# Substitutions at the interface of an antibody Fv with a Spo0A homolog

The target was a homolog of stage 0 sporulation protein A (Spo0A) from Thermincola. The site examined consisted of loops and the adjoining helices and strands, with acidic side chains lying beside a small hydrophobic patch.

Target sequence: MSGFPLKVLIIDDQAGVRHLLEAVAQEEGCQTFTGCNGFEAVDQVKKNQPDLIFMDIRMPGMDGTQALEIILQMGLDIEIVMMTAFAEKEVLDKTPSGRVRYLIKPFDIEEIRSIIRTLADNGNNRQISVG

Starting antibody Fv: VH: EVQLQQSGPELVKPGASVKISCKASGYSSTDNAINWVKQSHGKNLEWIGLINIDFENKRYNQKFKGKATLTVDKSSRTAYMELLSLTSEDSAVYYCARQNFYTGTFDVWGAGTTVTVSS VL: DIQMTQTTSSLSASLGDRVTISCRASQDTDGRVHWYQQKPDGTVNLLIFYASRLQSGVPSRFSGSGSGTDYSLTISNLEQEDIATYFCQQRQIRTRTFGGGTKLEIK

Predicted structure:
Amino acid sequence: MSGFPLKVLIIDDQAGVRHLLEAVAQEEGCQTFTGCNGFEAVDQVKKNQPDLIFMDIRMPGMDGTQALEIILQMGLDIEIVMMTAFAEKEVLDKTPSGRVRYLIKPFDIEEIRSIIRTLADNGNNRQISVG
Amino acid sequence: EVQLQQSGPELVKPGASVKISCKASGYSSTDNAINWVKQSHGKNLEWIGLINIDFENKRYNQKFKGKATLTVDKSSRTAYMELLSLTSEDSAVYYCARQNFYTGTFDVWGAGTTVTVSS
Amino acid sequence: DIQMTQTTSSLSASLGDRVTISCRASQDTDGRVHWYQQKPDGTVNLLIFYASRLQSGVPSRFSGSGSGTDYSLTISNLEQEDIATYFCQQRQIRTRTFGGGTKLEIK
Repeated sequence: MSGFPLKVLIIDDQAGVRHLLEAVAQEEGCQTFTGCNGFEAVDQVKKNQPDLIFMDIRMPGMDGTQALEIILQMGLDIEIVMMTAFAEKEVLDKTPSGRVRYLIKPFDIEEIRSIIRTLADNGNNRQISVG
Repeated sequence: EVQLQQSGPELVKPGASVKISCKASGYSSTDNAINWVKQSHGKNLEWIGLINIDFENKRYNQKFKGKATLTVDKSSRTAYMELLSLTSEDSAVYYCARQNFYTGTFDVWGAGTTVTVSS
Repeated sequence: DIQMTQTTSSLSASLGDRVTISCRASQDTDGRVHWYQQKPDGTVNLLIFYASRLQSGVPSRFSGSGSGTDYSLTISNLEQEDIATYFCQQRQIRTRTFGGGTKLEIK
């Protein structure tokens, strides 16, 4: 890895959500990849080895929790943000995983920006800081 | 129980290179990322980089690009770090550490390899 | 990169004491702060992860706290085996940064 933008994978079965999050991440200088289910999440991780994943828990077919387990077992250095409803968050808060952050829907766009800015290397993903 | 066995101490001349090793022993499908850390004179710890044993992808601290080269031998589950163009500033203890895939922490450390660069 | 500062470089305490070691980040770390113990023989152990979670096998006299930029490690009922240097660490996606360490000695 040689100074490329932060690679962000966005996995949600709702196209509107994928498009919104992709636009936000791109505004922050990220390279983005998308998928609509857990199978595509696993495939995209293998292909593109993202730095950061935003992944919905509820998806048809392979859901987010199933994909999460597979991705974690790959042992790649990836930051994971699971997107969840309030009730699902309480169940997931009892699941011990130190690498996983939860984001409750509906979420504020500024939460997404904050996550990206907190986790990224200085300057590599942004053109100009807040202006 | 996972253990990391590091190679022995090295005494090398300025301008030379050195390659040190870190062998993972103990069974675990989750022992995939080996990190390297430099400690100068028992003081500062500096992260050098990581290599994933199975995927062989690497990340380097920008400070160490061009100084350190990380490689792996999958069959022996041994990670290597080569330090290039040695100077006295490279004299240090070098640790390898496993990154726990659930927590992302360095939960298993090797004993360290002392590298001494002497003119 | 986020810088981690441990302003106390060394600290002396008596057996049985309660000791607190501080660590300050230059930016909000979102609780991604870990604590490591380096024994005099060089052995390094993970003690605390994500600010306050105790690593398996670590005595309960060790605890961690903090949020945002300010973090601390507390050792209650100090024992001889706790002679060590203690390092905080933060993890960002592409970097890990250690504090300068706090050497703990027993009077």

Residues were numbered sequentially along each chain, not by an antibody convention. All structures, and every gain, loss or neutral effect, were computed rather than measured.

In the starting model, heavy R59 and light R91, R94 and R96 formed salt bridges with the cluster of target D51, D77 and E79. Heavy F55 rested against target M74 and L76, and light Y50 against target G98. Each mutant was compared with the parent sequence, meaning the best design at that point.

## 1. Heavy position 32

With N changed to Q at heavy position 32, the interface was predicted to bind about as well as before. Neither amide made a lasting contact with the target from this CDR-H1 position, which probably explained why the extra methylene mattered so little. The parent sequence was retained.

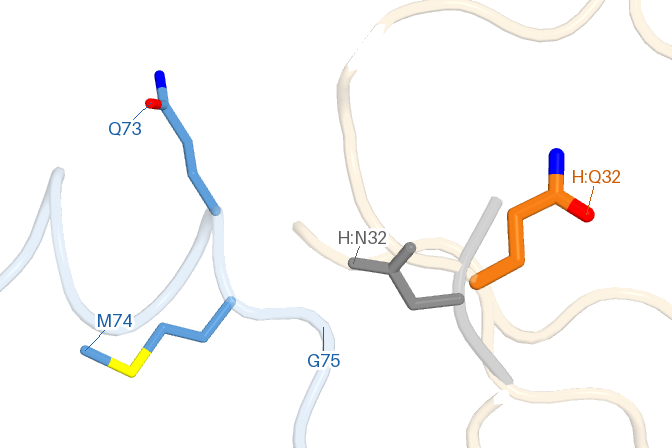
N to Q at heavy position 32 near target Q73, M74 and G75, with the old side chain gray, the new one orange and target residues blue. Each close-up shows one of several predicted models, with close polar atoms joined by dashes; the discussion ignores those that don't recur across predictions.

## 2. Light positions 30 and 95

When the binder underwent D to Q at light position 30 and T to H at light position 95, the complex was expected to form less readily. Light D30 had formed a salt bridge with target R101, whereas the neutral glutamine only grazed target T118. Light H95 brushed target D77, and the heavy chain gained contacts with target Q73 and M74. The lost charge pair was a plausible cause, but the substitutions were not tested separately. Neither was kept.

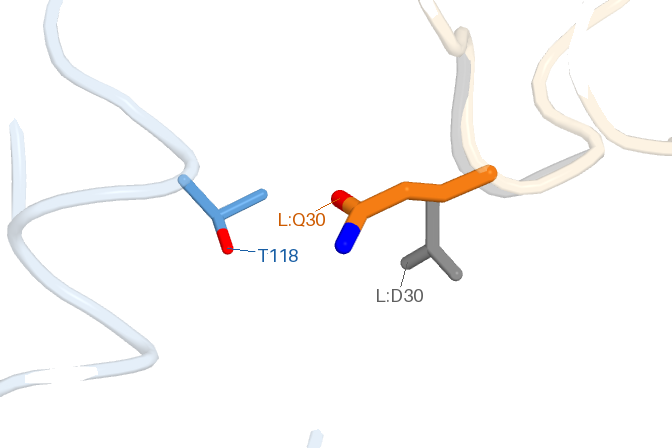
D to Q at light position 30 near target T118, with the old binder laid onto the new pose.

## 3. Heavy position 52

With N to L at heavy position 52 included, the binder was predicted to underperform the parent sequence. The CDR-H2 asparagine had hydrogen-bonded to the backbone of target G75, which a leucine side chain cannot do. The mutant could not be placed reliably on the target, so a need for polarity here remained an inference. It was set aside.

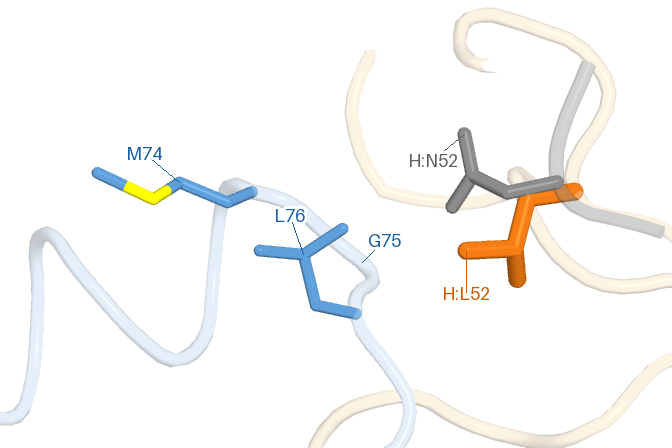
N to L at heavy position 52, with target M74, G75 and L76.

## 4. Light position 53

The mutant carrying R to T at light position 53 probably bound about as strongly, according to the prediction. The CDR-L2 arginine had only skimmed target S97 and G98, and the shorter threonine made no persistent contact. Little appeared to depend on this peripheral charge, and the parent sequence stood.

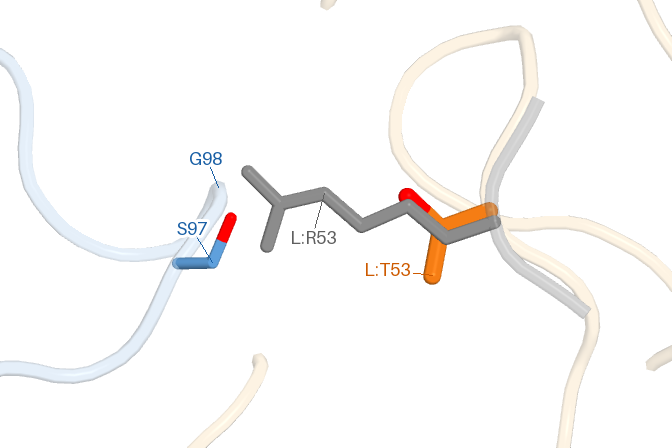
R to T at light position 53, beside target S97 and G98.

## 5. Heavy position 99

For the mutant with Q to R at heavy position 99, predicted binding was far worse. The CDR-H3 glutamine had hydrogen-bonded to target D77, a carboxylate already engaged by heavy R59 and light R91 and R96. Another long cation may have crowded this region and repelled its neighbours, although no dependable structure emerged to confirm it. Glutamine was kept.

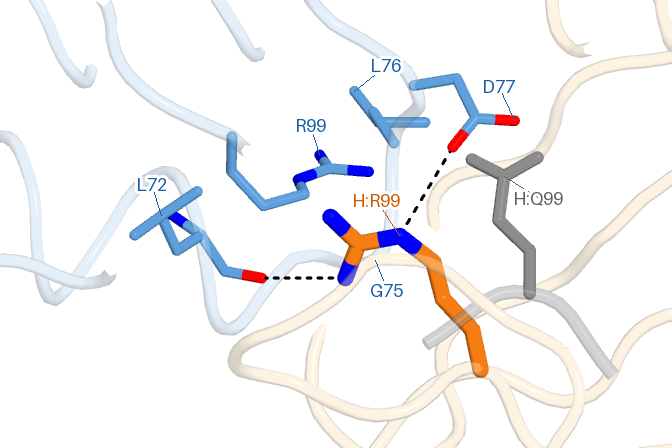
Q to R at heavy position 99, with target L72, G75, L76, D77 and R99.

## 6. Heavy positions 32 and 52

After N to Q at heavy position 32 and N to H at heavy position 52, the complex was predicted to form more readily. Heavy Q32 still had no stable partner. Heavy H52 exchanged the hydrogen bond to the backbone of target G75 for one to that of M74, and lay against target G75 and L76.

Since the substitution at heavy position 32 had been neutral alone, histidine was the likelier contributor. Its ring offered both packing surface and hydrogen bonding, of which leucine had offered only the former. Both substitutions entered the parent sequence.

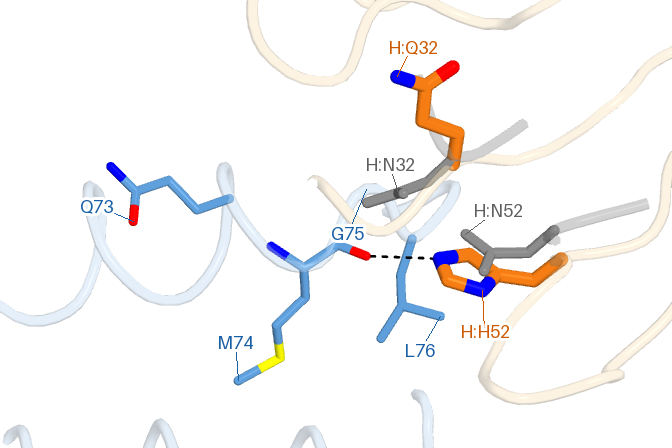
N to H at heavy position 52 and N to Q at heavy position 32, with target Q73 to L76.

## 7. Heavy position 101 and light position 32

As long as it carried F to I at heavy position 101 and R to E at light position 32, the binder was expected to track the parent sequence closely. Packing at heavy position 101 moved from target L72 and Q73 to Q73 and G75, with a backbone hydrogen bond to target R99. Light R32 had touched target L119; the glutamate instead paired with target R101 but approached the like charge of target E79. Gains and penalties may have cancelled, and neither substitution was adopted.

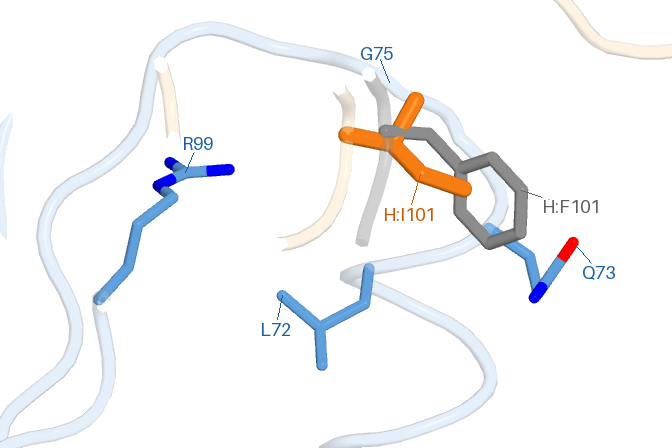
F to I at heavy position 101, among target L72, Q73, G75 and R99.

## 8. Heavy position 33 and light position 94

With A to M at heavy position 33 and R to K at light position 94, computed binding was worse. The methionine reached target L76 and D77, but heavy L50 lost contact with target D77, as did heavy F55 with target M74. The lysine stayed beside target F4 without reproducing arginine's salt bridge to target D51 or its hydrogen bonds to target P5 and N124. Either disturbed packing or the loss of the branched guanidinium could have been responsible, and both substitutions were dropped.

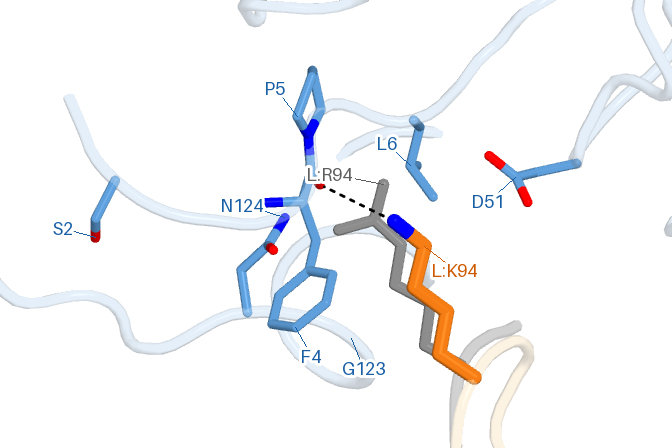
R to K at light position 94, with target residues including F4, P5, D51 and N124.

## 9. Heavy position 55

When F was changed to Q at heavy position 55, the complex was expected to form far less readily. The phenyl ring had covered target M74 and L76, nonpolar side chains that a flexible amide would presumably shield poorly. The mutant's own binding geometry was uncertain, and phenylalanine remained.

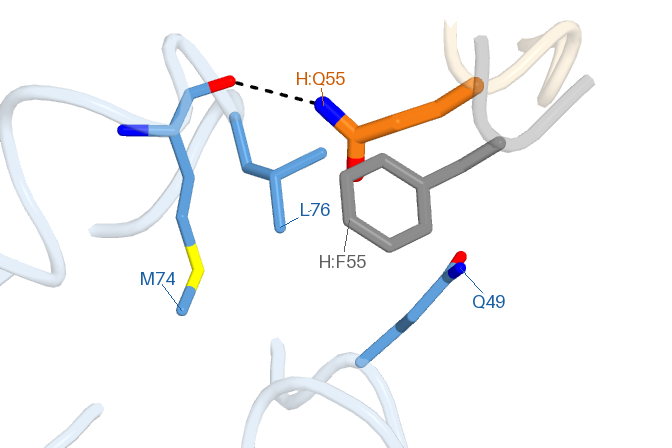
F to Q at heavy position 55, with target Q49, M74 and L76.

## 10. Heavy position 57

With N to Q at heavy position 57 in place, the binder was predicted to outbind the parent sequence. The CDR-H2 asparagine had leaned on target Q49, whereas glutamine lay along target L76 and D77 and hydrogen-bonded to the latter's backbone. One additional methylene apparently brought the amide within reach of this loop. Heavy Y102 also gained a hydrogen bond to the backbone of target K94. The substitution was carried forward.

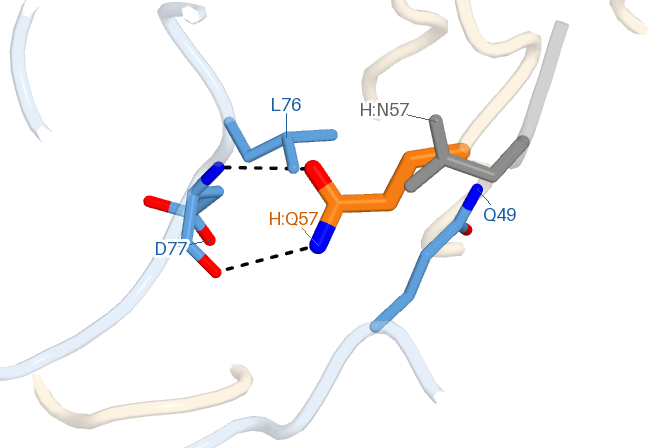
N to Q at heavy position 57, with target Q49, L76 and D77.

## 11. Light position 50

The mutant with Y to F at light position 50 probably bound more strongly, as modelled. Tyrosine had contacted target G98 and R99, and phenylalanine extended this to S97, suggesting that the ring settled better without its hydroxyl. Elsewhere, light Q92 and I93 gained contacts with target R101 and T118, respectively, while light D30 and R32 lost their salt bridges. This mutant became the parent sequence.

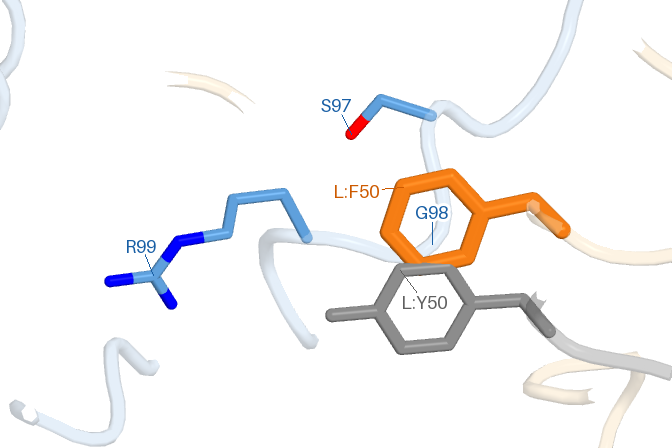
Y to F at light position 50, against target S97, G98 and R99.

## 12. Light position 50

For F to H at light position 50, the interface was predicted to bind far worse. Of target S97, G98 and R99, histidine contacted only G98, and the contacts recently gained by light Q92 and I93 disappeared. The smaller, more polar ring seemed to cover this loop less well than either six-membered ring. Phenylalanine was retained.

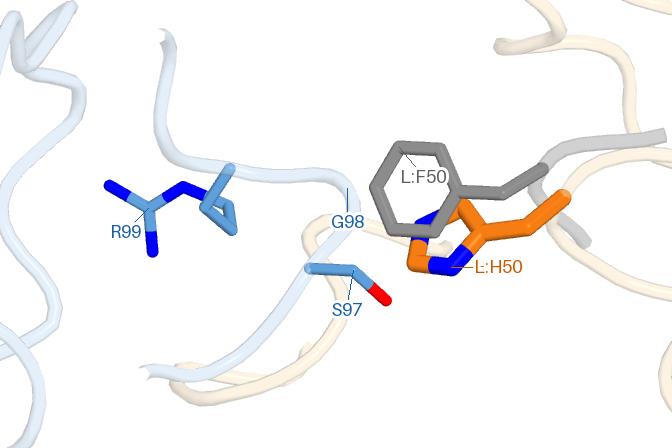
F to H at light position 50, with target S97, G98 and R99.

## 13. Heavy position 57

Once the binder underwent Q to P at heavy position 57, the complex was expected to form far less readily. Proline lacked both the reach and the donor group with which glutamine had engaged target L76 and D77, and it may also have distorted CDR-H2. No trustworthy arrangement of the complex was obtained, and the mutant was discarded.

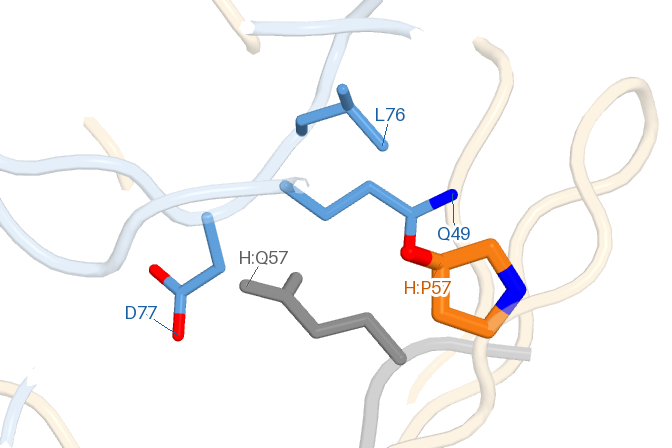
Q to P at heavy position 57, near target Q49, L76 and D77.

## 14. Heavy position 55 and light position 53

Carrying F to I at heavy position 55 and R to F at light position 53, the binder was predicted to fall far short of the parent sequence. Isoleucine kept target L76 and made a backbone hydrogen bond to target Q49, but lost target M74. Light F53 settled on target S97, and the binder shifted. The result was consistent with a need for a broad ring at heavy position 55, although the light substitution could have contributed. Neither was kept.

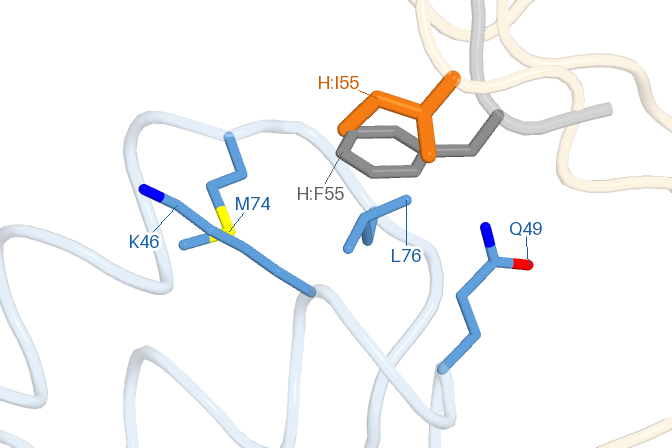
F to I at heavy position 55, with target K46, Q49, M74 and L76.

## 15. Heavy position 52 and light position 53

The mutant combining H to L at heavy position 52 with R to W at light position 53 probably bound far less strongly, by computation. Leucine retained only target L76, losing G75 and the hydrogen bond to M74, while tryptophan met target P96. The binder moved, and heavy Q57 and light F50 each lost some packing. This echoed the earlier leucine result, though the bulky tryptophan may have shared responsibility. The parent sequence was unchanged.

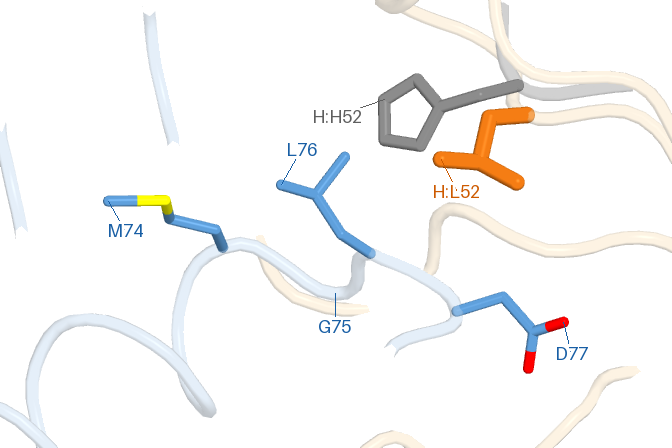
H to L at heavy position 52, with target M74 to D77.

## 16. Heavy position 57 and light position 95

With Q to H at heavy position 57 and T to K at light position 95, predicted binding was worse. Histidine left target L76 and D77 for Q49, where asparagine had rested. Light T95 had hydrogen-bonded to target D121 through both backbone and side chain, whereas lysine scarcely reached it despite the complementary charge. Either loss could have mattered, and neither substitution was adopted.

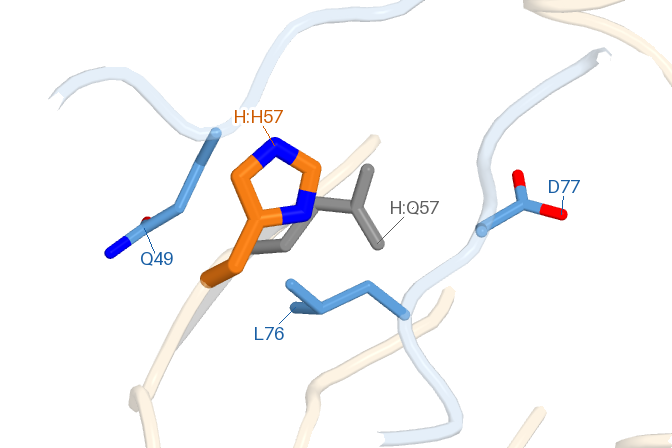
Q to H at heavy position 57, with target Q49, L76 and D77.

## The resulting design and the preferences of the site

The best design was mutant 11, predicted to bind far better than the start, with a confidently modelled interface. It carried N to Q at heavy positions 32 and 57, N to H at heavy position 52, and Y to F at light position 50.

Final sequence: VH: EVQLQQSGPELVKPGASVKISCKASGYSSTDQAINWVKQSHGKNLEWIGLIHIDFEQKRYNQKFKGKATLTVDKSSRTAYMELLSLTSEDSAVYYCARQNFYTGTFDVWGAGTTVTVSS VL: DIQMTQTTSSLSASLGDRVTISCRASQDTDGRVHWYQQKPDGTVNLLIFFASRLQSGVPSRFSGSGSGTDYSLTISNLEQEDIATYFCQQRQIRTRTFGGGTKLEIK

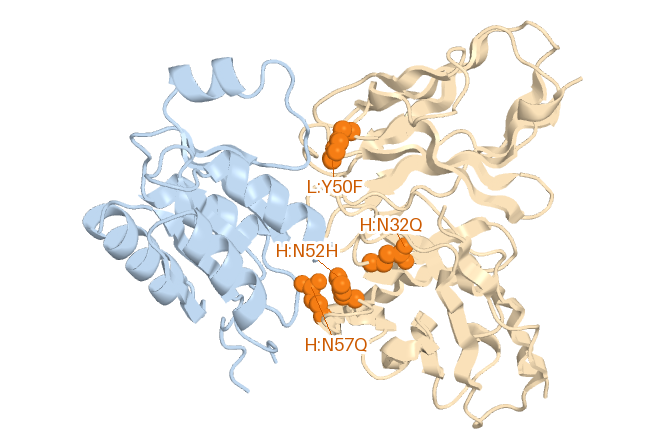
The final complex, with the target pale blue, the binder pale orange and side chains differing from the start as orange spheres.

The predictions favored a binder built around the target segment from M74 to D77. They preferred phenylalanine at heavy position 55 over the hydrophobic patch, flanked by side chains able both to pack and to hydrogen-bond to the target backbone: histidine at heavy 52 and glutamine at heavy 57. Target D51, D77 and E79 were met by heavy R59 and light R91, R94 and R96, with a neutral amide at heavy 99. A plain phenyl ring at light 50 best suited target S97 to R99, while light R94 and T95 engaged target D121.

The predictions disfavored a further arginine at heavy 99, leucine at heavy 52, glutamine at heavy 55, proline at heavy 57 and histidine at light 50. Heavy 32 and light 53 tolerated modest polar substitutions, but large aromatics at light 53, like lysine at light 94 or 95, appeared only in poorer double mutants and warranted caution.